Reshaping a minibinder against a DUF4440 protein

The target, a DUF4440 domain-containing protein from a Gemmatimonadota bacterium (possibly just one domain of it): MEPQSSFKPRKNGSGRSPLLVAACALLPSLCGAQVDSASIRQVLAAEDRRFGAMVHADTSALGQLLATDLTYTHTDGAQNTRAEFLRIVGTGALRYASIAPEAREVRVFGSSAIVTGQSAMRVEAGGQAHAFRIRYLAVYRHGVRGWELIAWQSTRLPT

The starting minibinder, 71 residues long: SEDEEIFKAPFNRRLLPHFKKLPDKYKKEFRRLYRKAKKKGKFTDADFAKLFEKVWKKANGGKPFPFEDFV

The two are predicted to dock like this:
Amino acid sequence: MEPQSSFKPRKNGSGRSPLLVAACALLPSLCGAQVDSASIRQVLAAEDRRFGAMVHADTSALGQLLATDLTYTHTDGAQNTRAEFLRIVGTGALRYASIAPEAREVRVFGSSAIVTGQSAMRVEAGGQAHAFRIRYLAVYRHGVRGWELIAWQSTRLPT
Amino acid sequence: SEDEEIFKAPFNRRLLPHFKKLPDKYKKEFRRLYRKAKKKGKFTDADFAKLFEKVWKKANGGKPFPFEDFV
């Protein structure tokens, strides 16, 4: 029941010194990391749904995963609004045959998140298929509809 | 300009700087084929990209246009 004695607990009081306070000060960082793990999974799920919608040219689903203030920057530096990107996907001028993320890291900052990653890409344009890899940065915002893409930028990896 | 009008769609306008660098005979060939295709109706942005690629390859020794830069 109580392994302590009345004299032994007082001698153990020195263990409540500044070293214990310093250890407690480090614990909030670990708790914050555990809280963010659900957000990390939610962001990656939203990105997977966005890639899937792009591959299937599902502009209705895609539109719900893109913020109204989206800036979508392609590997050539051209930048599109949400409406312009939806049109490009919907017309089939650029078809995403597959998007296969190879590595991704997520950093969550409250209602914002940054994804840095690499992906193998297969696209069709101009009647020809292209296979290559990209490194990318994506920024997401958590809104009333969930996590939405607010910014995208990618760079073609050397072959 | 006439070329800016031809290339005005969001995907197609990204091709215009590359088109401008083509030799004149290939620019003329593309415009002719484009006008012919538009007269037939139902000419999509995907059809536009195919036509551009065809002419680009002729002008560049069969080398495909780097559409992977458009991702």

The target site combines a helix carrying Glu84, Arg87, Ile88 and Thr91, the adjoining Ala93 and Leu94, a stretch from His74 to Asn80, and the strands and loop from Val123 to Phe132, with Arg156 nearby. The binder meets it with its second helix, fourth helix and C-terminal tail. Every structure and outcome here is a computed prediction, untested by experiment.

Each step is compared with the baseline, the best design so far. Swaps are always in the binder, and the residues they are said to contact belong to the target.

How would Phe11Gln, in the second helix, change the binder's engagement with the target? It greatly weakens predicted engagement. Phenylalanine lies against Ile88, Ala93 and Leu94, whereas glutamine misses Leu94, and the binder's Pro10 also loses Ile88. A new hydrogen bond from binder Arg14 to His74 does not compensate. A polar amide is probably a poor cover for this hydrophobic patch.

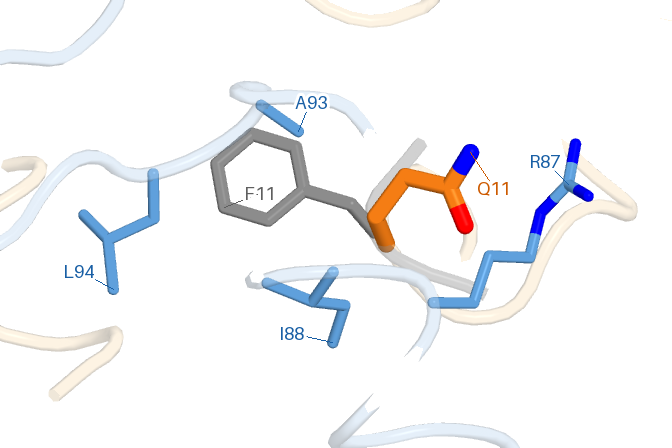
Phe11Gln beside target Arg87, Ile88, Ala93 and Leu94, with the old side chain gray, the new one orange and target residues blue. Each close-up shows one of several predicted models, with close polar atoms joined by dashes; the text counts only contacts that most of the models share.

Does Phe11Leu reduce the binder's affinity for the target? Yes, predicted affinity decreases. Leucine keeps Ile88 and Ala93 but also falls short of Leu94. It costs less than glutamine, which suggests that hydrophobic character helps but that reach matters too.

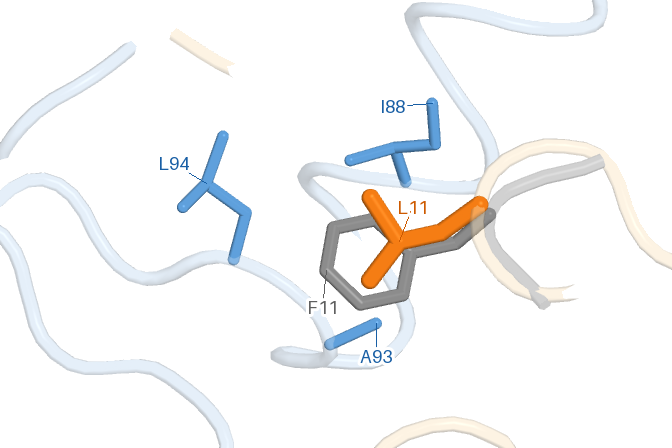
Phe11Leu with target Ile88, Ala93 and Leu94.

Do Glu53Asp and Lys57Asn, both in the fourth helix, disrupt the binder's association with the target? No, modelled association is essentially unaffected. Aspartate hydrogen-bonds to Gln128, which glutamate only rested against, while asparagine gives up lysine's glancing touch on that residue. The pair brings no net gain and is not kept.

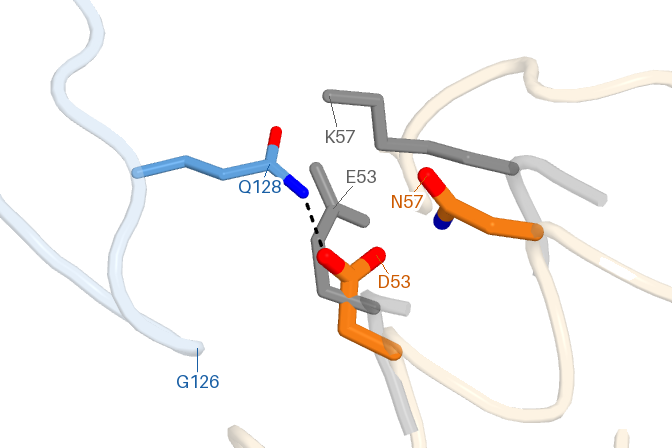
Glu53Asp and Lys57Asn near target Gly126 and Gln128.

Judge the Phe11Trp variant: does binding to the target drop? Yes, it is predicted to drop. Tryptophan still touches Ile88, Ala93 and Leu94, and the binder's Val71 gains a backbone hydrogen bond to Ser154, so the contacts do not explain the loss. The larger ring may simply fit the patch less comfortably.

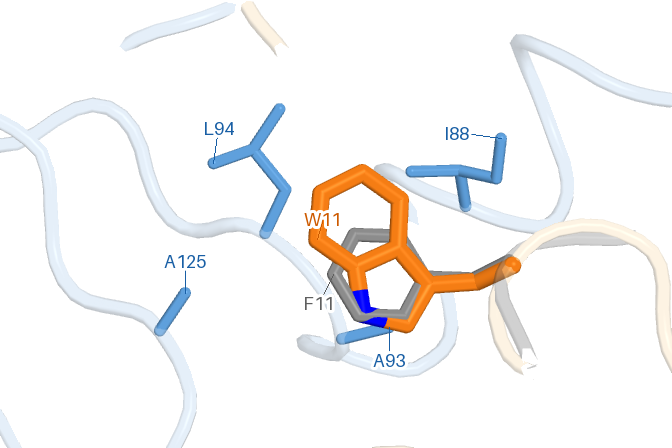
Phe11Trp among target Ile88, Ala93, Leu94 and Ala125.

How do Lys50Tyr and Glu53Tyr alter the way the binder recognises the target? Predicted recognition worsens sharply. In the baseline, Lys50 lies along Gly126 and Gly127, and Glu53 meets Gln128. The variant cannot be placed reliably on the target, so its contacts are unknown. Two bulky rings may crowd this glycine loop, though neither can be blamed alone.

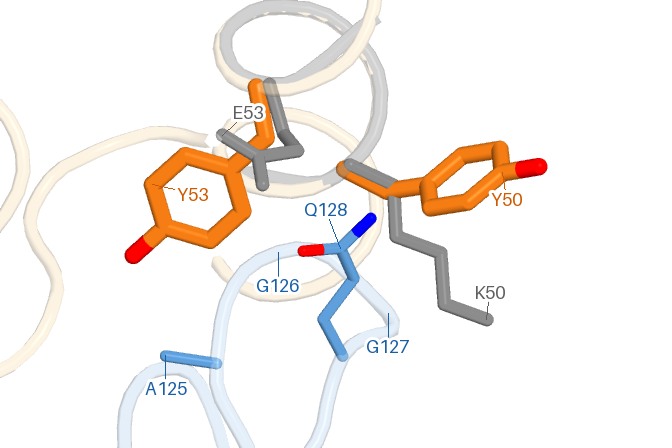
Lys50Tyr and Glu53Tyr laid onto the baseline's pose, by target Ala125, Gly126, Gly127 and Gln128.

How would Glu68Asp, in the tail, change engagement? It leaves computed engagement about the same. The shorter acid retains the salt bridge to Arg156, the backbone hydrogen bond to Thr75 and the contact with His130 and Phe132. It loses the hydrogen bond to His130, which therefore seems to be worth little. The baseline stands.

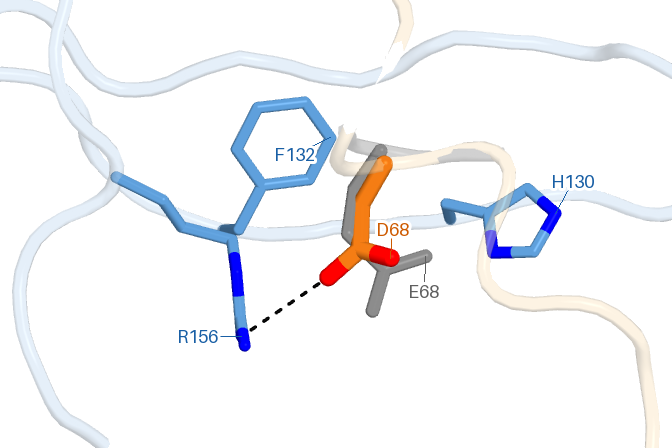
Glu68Asp with target His130, Phe132 and Arg156.

Does Asp69Met, also in the tail, reduce affinity? No, predicted affinity seems steady. Methionine cannot form aspartate's salt bridge to Arg156, but it leans on Asp76 and preserves the backbone hydrogen bonds to Thr75 and Asp76. This position appears to work mainly through its backbone. With nothing gained, aspartate stays.

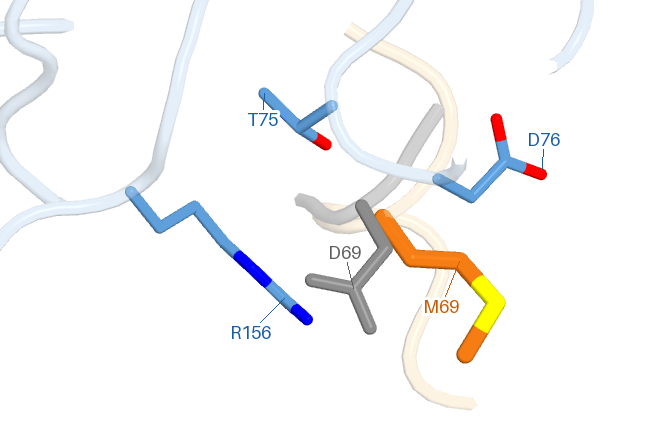
Asp69Met with target Thr75, Asp76 and Arg156.

Does Glu53Asp on its own disrupt association? No, association is about unchanged in the prediction. Aspartate again hydrogen-bonds to Gln128, and the binder's Pro64 now touches that residue too. An exposed hydrogen bond competes with water, which may be why it earns so little. The swap is not adopted.

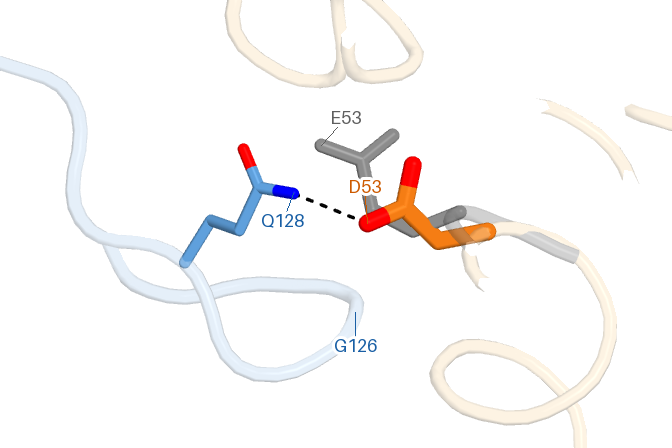
Glu53Asp near target Gly126 and Gln128.

Judge Val71Arg, at the binder's C-terminus: does binding drop? Yes, predicted binding drops steeply. Valine nestles against Val123 and Phe132 while its backbone pairs with that of Thr75. Arginine loses Val123 and that pairing. It forms other hydrogen bonds to His74 and Thr75 and stretches past Phe132 to Ile134 and Arg156. A long, charged chain probably suits neither the hydrophobic pocket nor a neighbour of like charge.

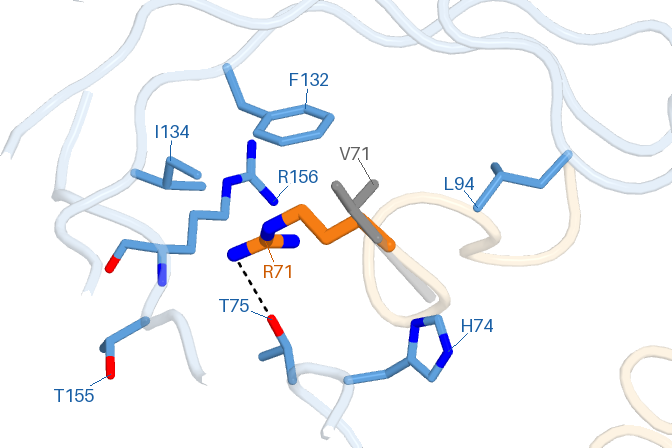
Val71Arg with target His74, Thr75, Leu94, Phe132, Ile134, Thr155 and Arg156.

How do Ala49Gln in the fourth helix and Phe67Leu in the tail alter recognition? Modelled recognition becomes far worse. Ala49 only grazes Gly126 in the baseline, while Phe67 spans Ala125, Gly126 and His130. No dependable binding arrangement emerges for the variant. Losing the broad ring is a plausible cause, but so is crowding by glutamine.

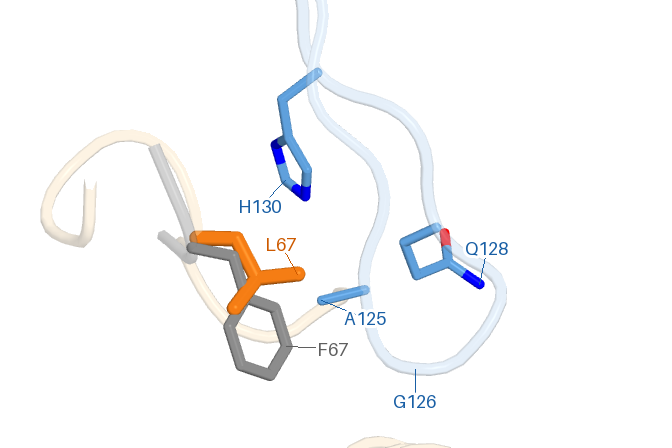
Phe67Leu by target Ala125, Gly126, Gln128 and His130.

How would Arg14Gln in the second helix, together with Glu53Asn, change engagement? They strengthen predicted engagement. Gln14 stays against Ala78 but gives up arginine's contact with His74 and its salt bridge to Asp76. Asn53 leaves Gln128 to sit against Gly126 and hydrogen-bond to its backbone, a job that suits a short amide. The binder's Lys57 and Pro64 now engage Gln128, and its Val71 gains a backbone hydrogen bond to Ser154. The credit cannot be divided, and both swaps enter the baseline.

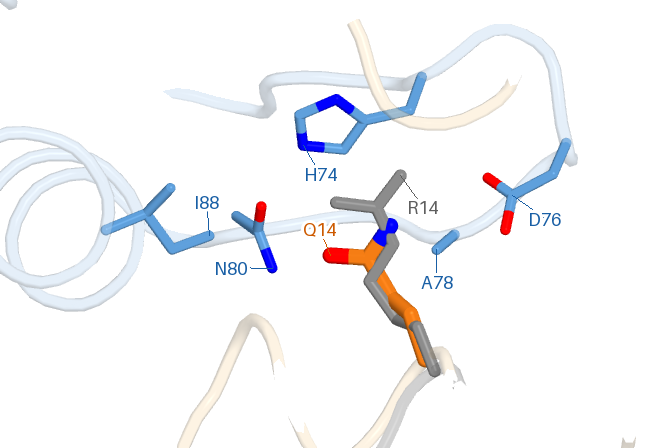
Arg14Gln with target His74, Asp76, Ala78, Asn80 and Ile88.

Do Arg13Glu in the second helix and Phe70Trp in the tail reduce affinity? Yes, predicted affinity falls a long way. Arg13 forms a salt bridge with Glu84, whereas glutamate brings a like charge and finds no lasting partner. Trp70 keeps phenylalanine's contacts with His74 and Asp76 and adds hydrogen bonds to Thr75 and Asp76. The charge reversal is the likelier culprit, although tryptophan's bulk could contribute.

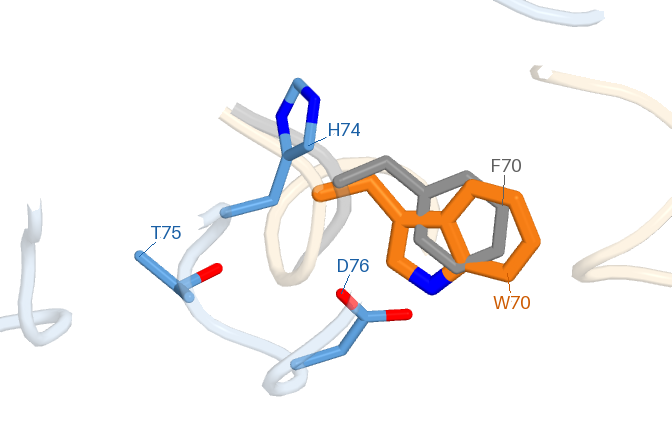
Phe70Trp with target His74, Thr75 and Asp76.

Does Phe67His disrupt association? Yes, computed association is weakened. Histidine still meets Ala125 and His130 but loses Gly126, and the binder's Glu68 no longer rests against His130. The smaller, more polar ring probably covers this surface less well than phenylalanine does.

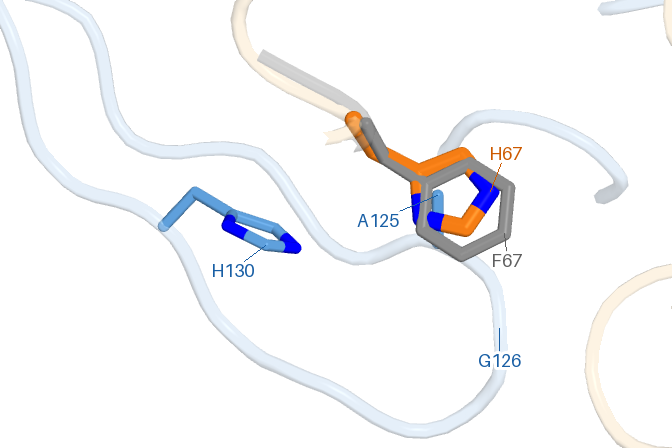
Phe67His with target Ala125, Gly126 and His130.

Judge the Phe11Asn variant: does binding drop? Yes, it is predicted to drop heavily. Like glutamine, asparagine touches Ile88 and Ala93 but not Leu94. The binder's Val71 also rearranges, trading its backbone hydrogen bond to Ser154 for one to Tyr72 and touching Tyr96. Both amides fare worse than leucine or tryptophan, supporting the idea that this patch needs a hydrophobic partner.

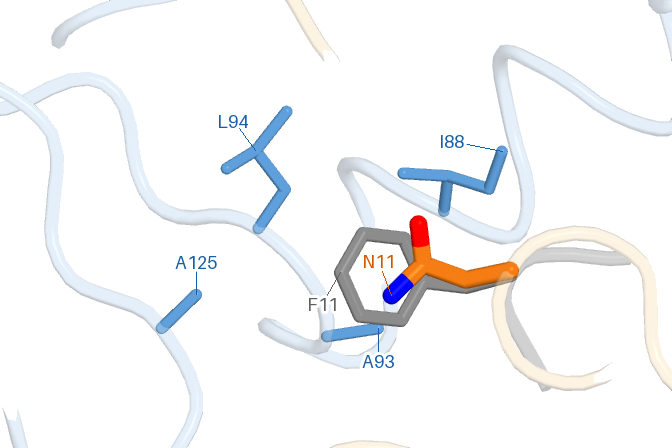
Phe11Asn among target Ile88, Ala93, Leu94 and Ala125.

How does Phe70Leu alter recognition? Predicted recognition improves, and the swap joins the baseline. Leucine makes the same backbone hydrogen bond to His74 and the same contact with Asp76, while the binder's Lys57 loses its hydrogen bond to Gln128. Nothing in these contacts accounts for the gain. Perhaps a smaller side chain lets the tail settle more easily.

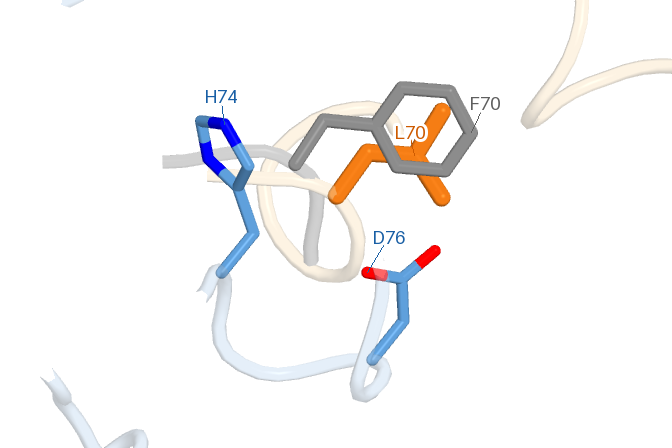
Phe70Leu with target His74 and Asp76.

How would Glu68Ala change engagement? It strengthens modelled engagement and is carried forward. Alanine drops the hydrogen bond to His130 and the contact with Arg156 but stays against His130 and Phe132, and the binder's Val71 gains Tyr96. Since shortening the acid to aspartate made little difference, the benefit may come from having a small, uncharged group beside these rings.

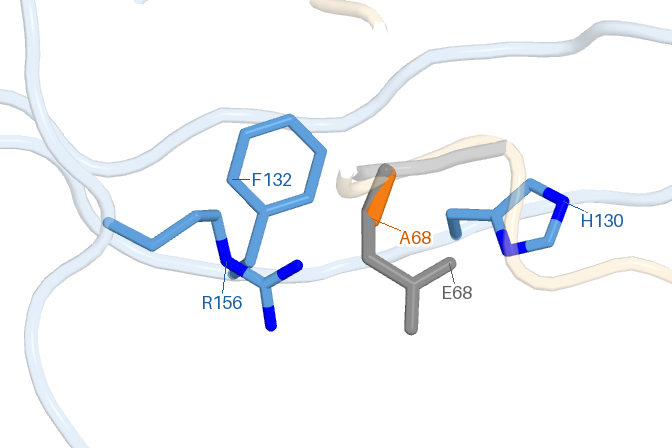
Glu68Ala with target His130, Phe132 and Arg156.

Do Ala9Gln, just before the second helix, and Val71Thr reduce affinity? Yes, expected affinity decreases. Gln9 lies against Arg87 and hydrogen-bonds to it, where alanine scarcely reached. Thr71 retains Leu94, Val123 and Phe132 but loses Tyr96 and the backbone pairing with Thr75. Threonine resembles valine in shape, so its hydroxyl may be unwelcome in the pocket, though the swaps are not tested separately.

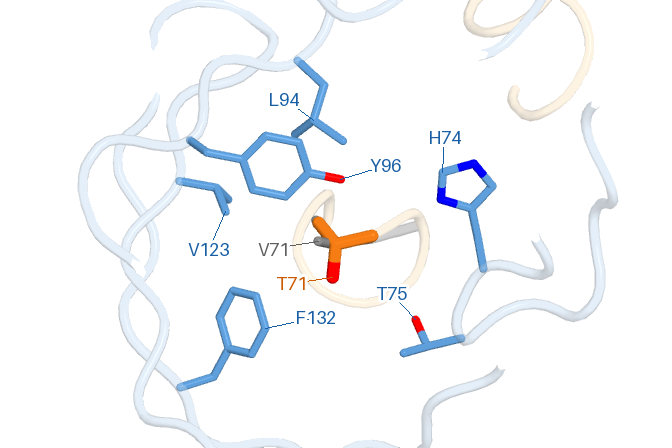
Val71Thr with target His74, Thr75, Leu94, Tyr96, Val123 and Phe132.

Do Asp45Trp, in the fourth helix, and Val71Leu disrupt association? Yes, predicted association is badly disrupted. Asp45 touches Thr91 and, in this baseline, forms a salt bridge with Arg87. Tryptophan loses both interactions and lies against Arg87 and Ile88, just the residues that the binder's Pro10 now loses. Binder Phe11 also leaves Leu94, so the ring may be wedging the second helix away. Leu71 loses Tyr96 and the backbone hydrogen bond to His74, gains one to Ser154, and may share the blame.

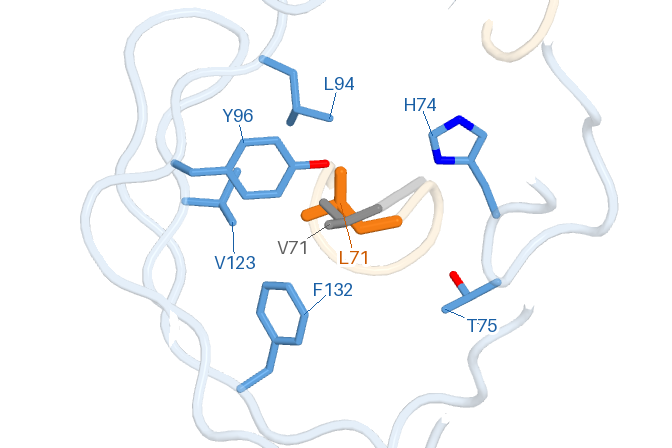
Val71Leu with target His74, Thr75, Leu94, Tyr96, Val123 and Phe132.

Judge the variant with Leu16Tyr, in the second helix, and Ala68Glu: does binding drop? Yes, it drops in the prediction. Neither residue at position 16 makes lasting contact with the target. Glu68 hydrogen-bonds to His130 and forms a salt bridge with Arg156, yet the design fares worse. This agrees with the earlier gain from alanine, although an indirect effect of tyrosine cannot be excluded.

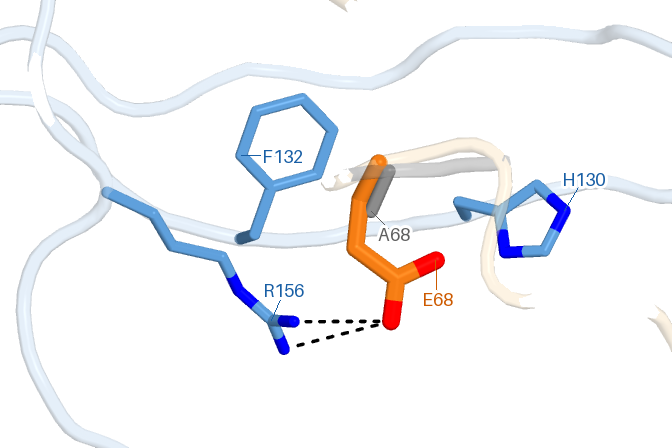
Ala68Glu with target His130, Phe132 and Arg156.

The best design carries Arg14Gln, Glu53Asn, Glu68Ala and Phe70Leu. It is predicted to bind far better than the start, with a confidently modelled interface in which its Gln14 also hydrogen-bonds to Asp76.

Its sequence: SEDEEIFKAPFNRQLLPHFKKLPDKYKKEFRRLYRKAKKKGKFTDADFAKLFNKVWKKANGGKPFPFADLV

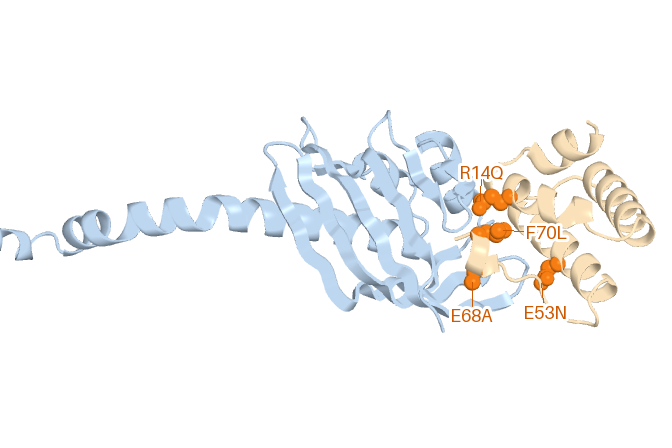
The final complex, with the target pale blue, the binder pale orange and side chains that differ from the start as orange spheres.

The predictions favor a binder built on well-fitted hydrophobic side chains. Position 11 does best with phenylalanine over the target's Ile88, Ala93 and Leu94, as smaller, larger and polar replacements all lose ground. Position 67 prefers phenylalanine across Ala125, Gly126 and His130. Valine at 71 suits the pocket of Leu94, Tyr96, Val123 and Phe132, though only arginine was tried against it in isolation.

The tail's backbone hydrogen bonds to the target's His74, Thr75 and Asp76 appear worth preserving, with alanine at 68, leucine at 70 and some freedom at 69. The neutral amides Gln14 and Asn53 are favored as a pair. Binder Arg13 and Asp45, opposite the target's Glu84 and Arg87, are best retained, although that evidence comes from double swaps.

The predictions argue against polar groups on the hydrophobic patches, an acid facing Glu84, and bulky rings at 45 or at 50 and 53 together. They also give little reason to chase a salt bridge with Arg156, since fit seems to count for more on this target than added polar contacts.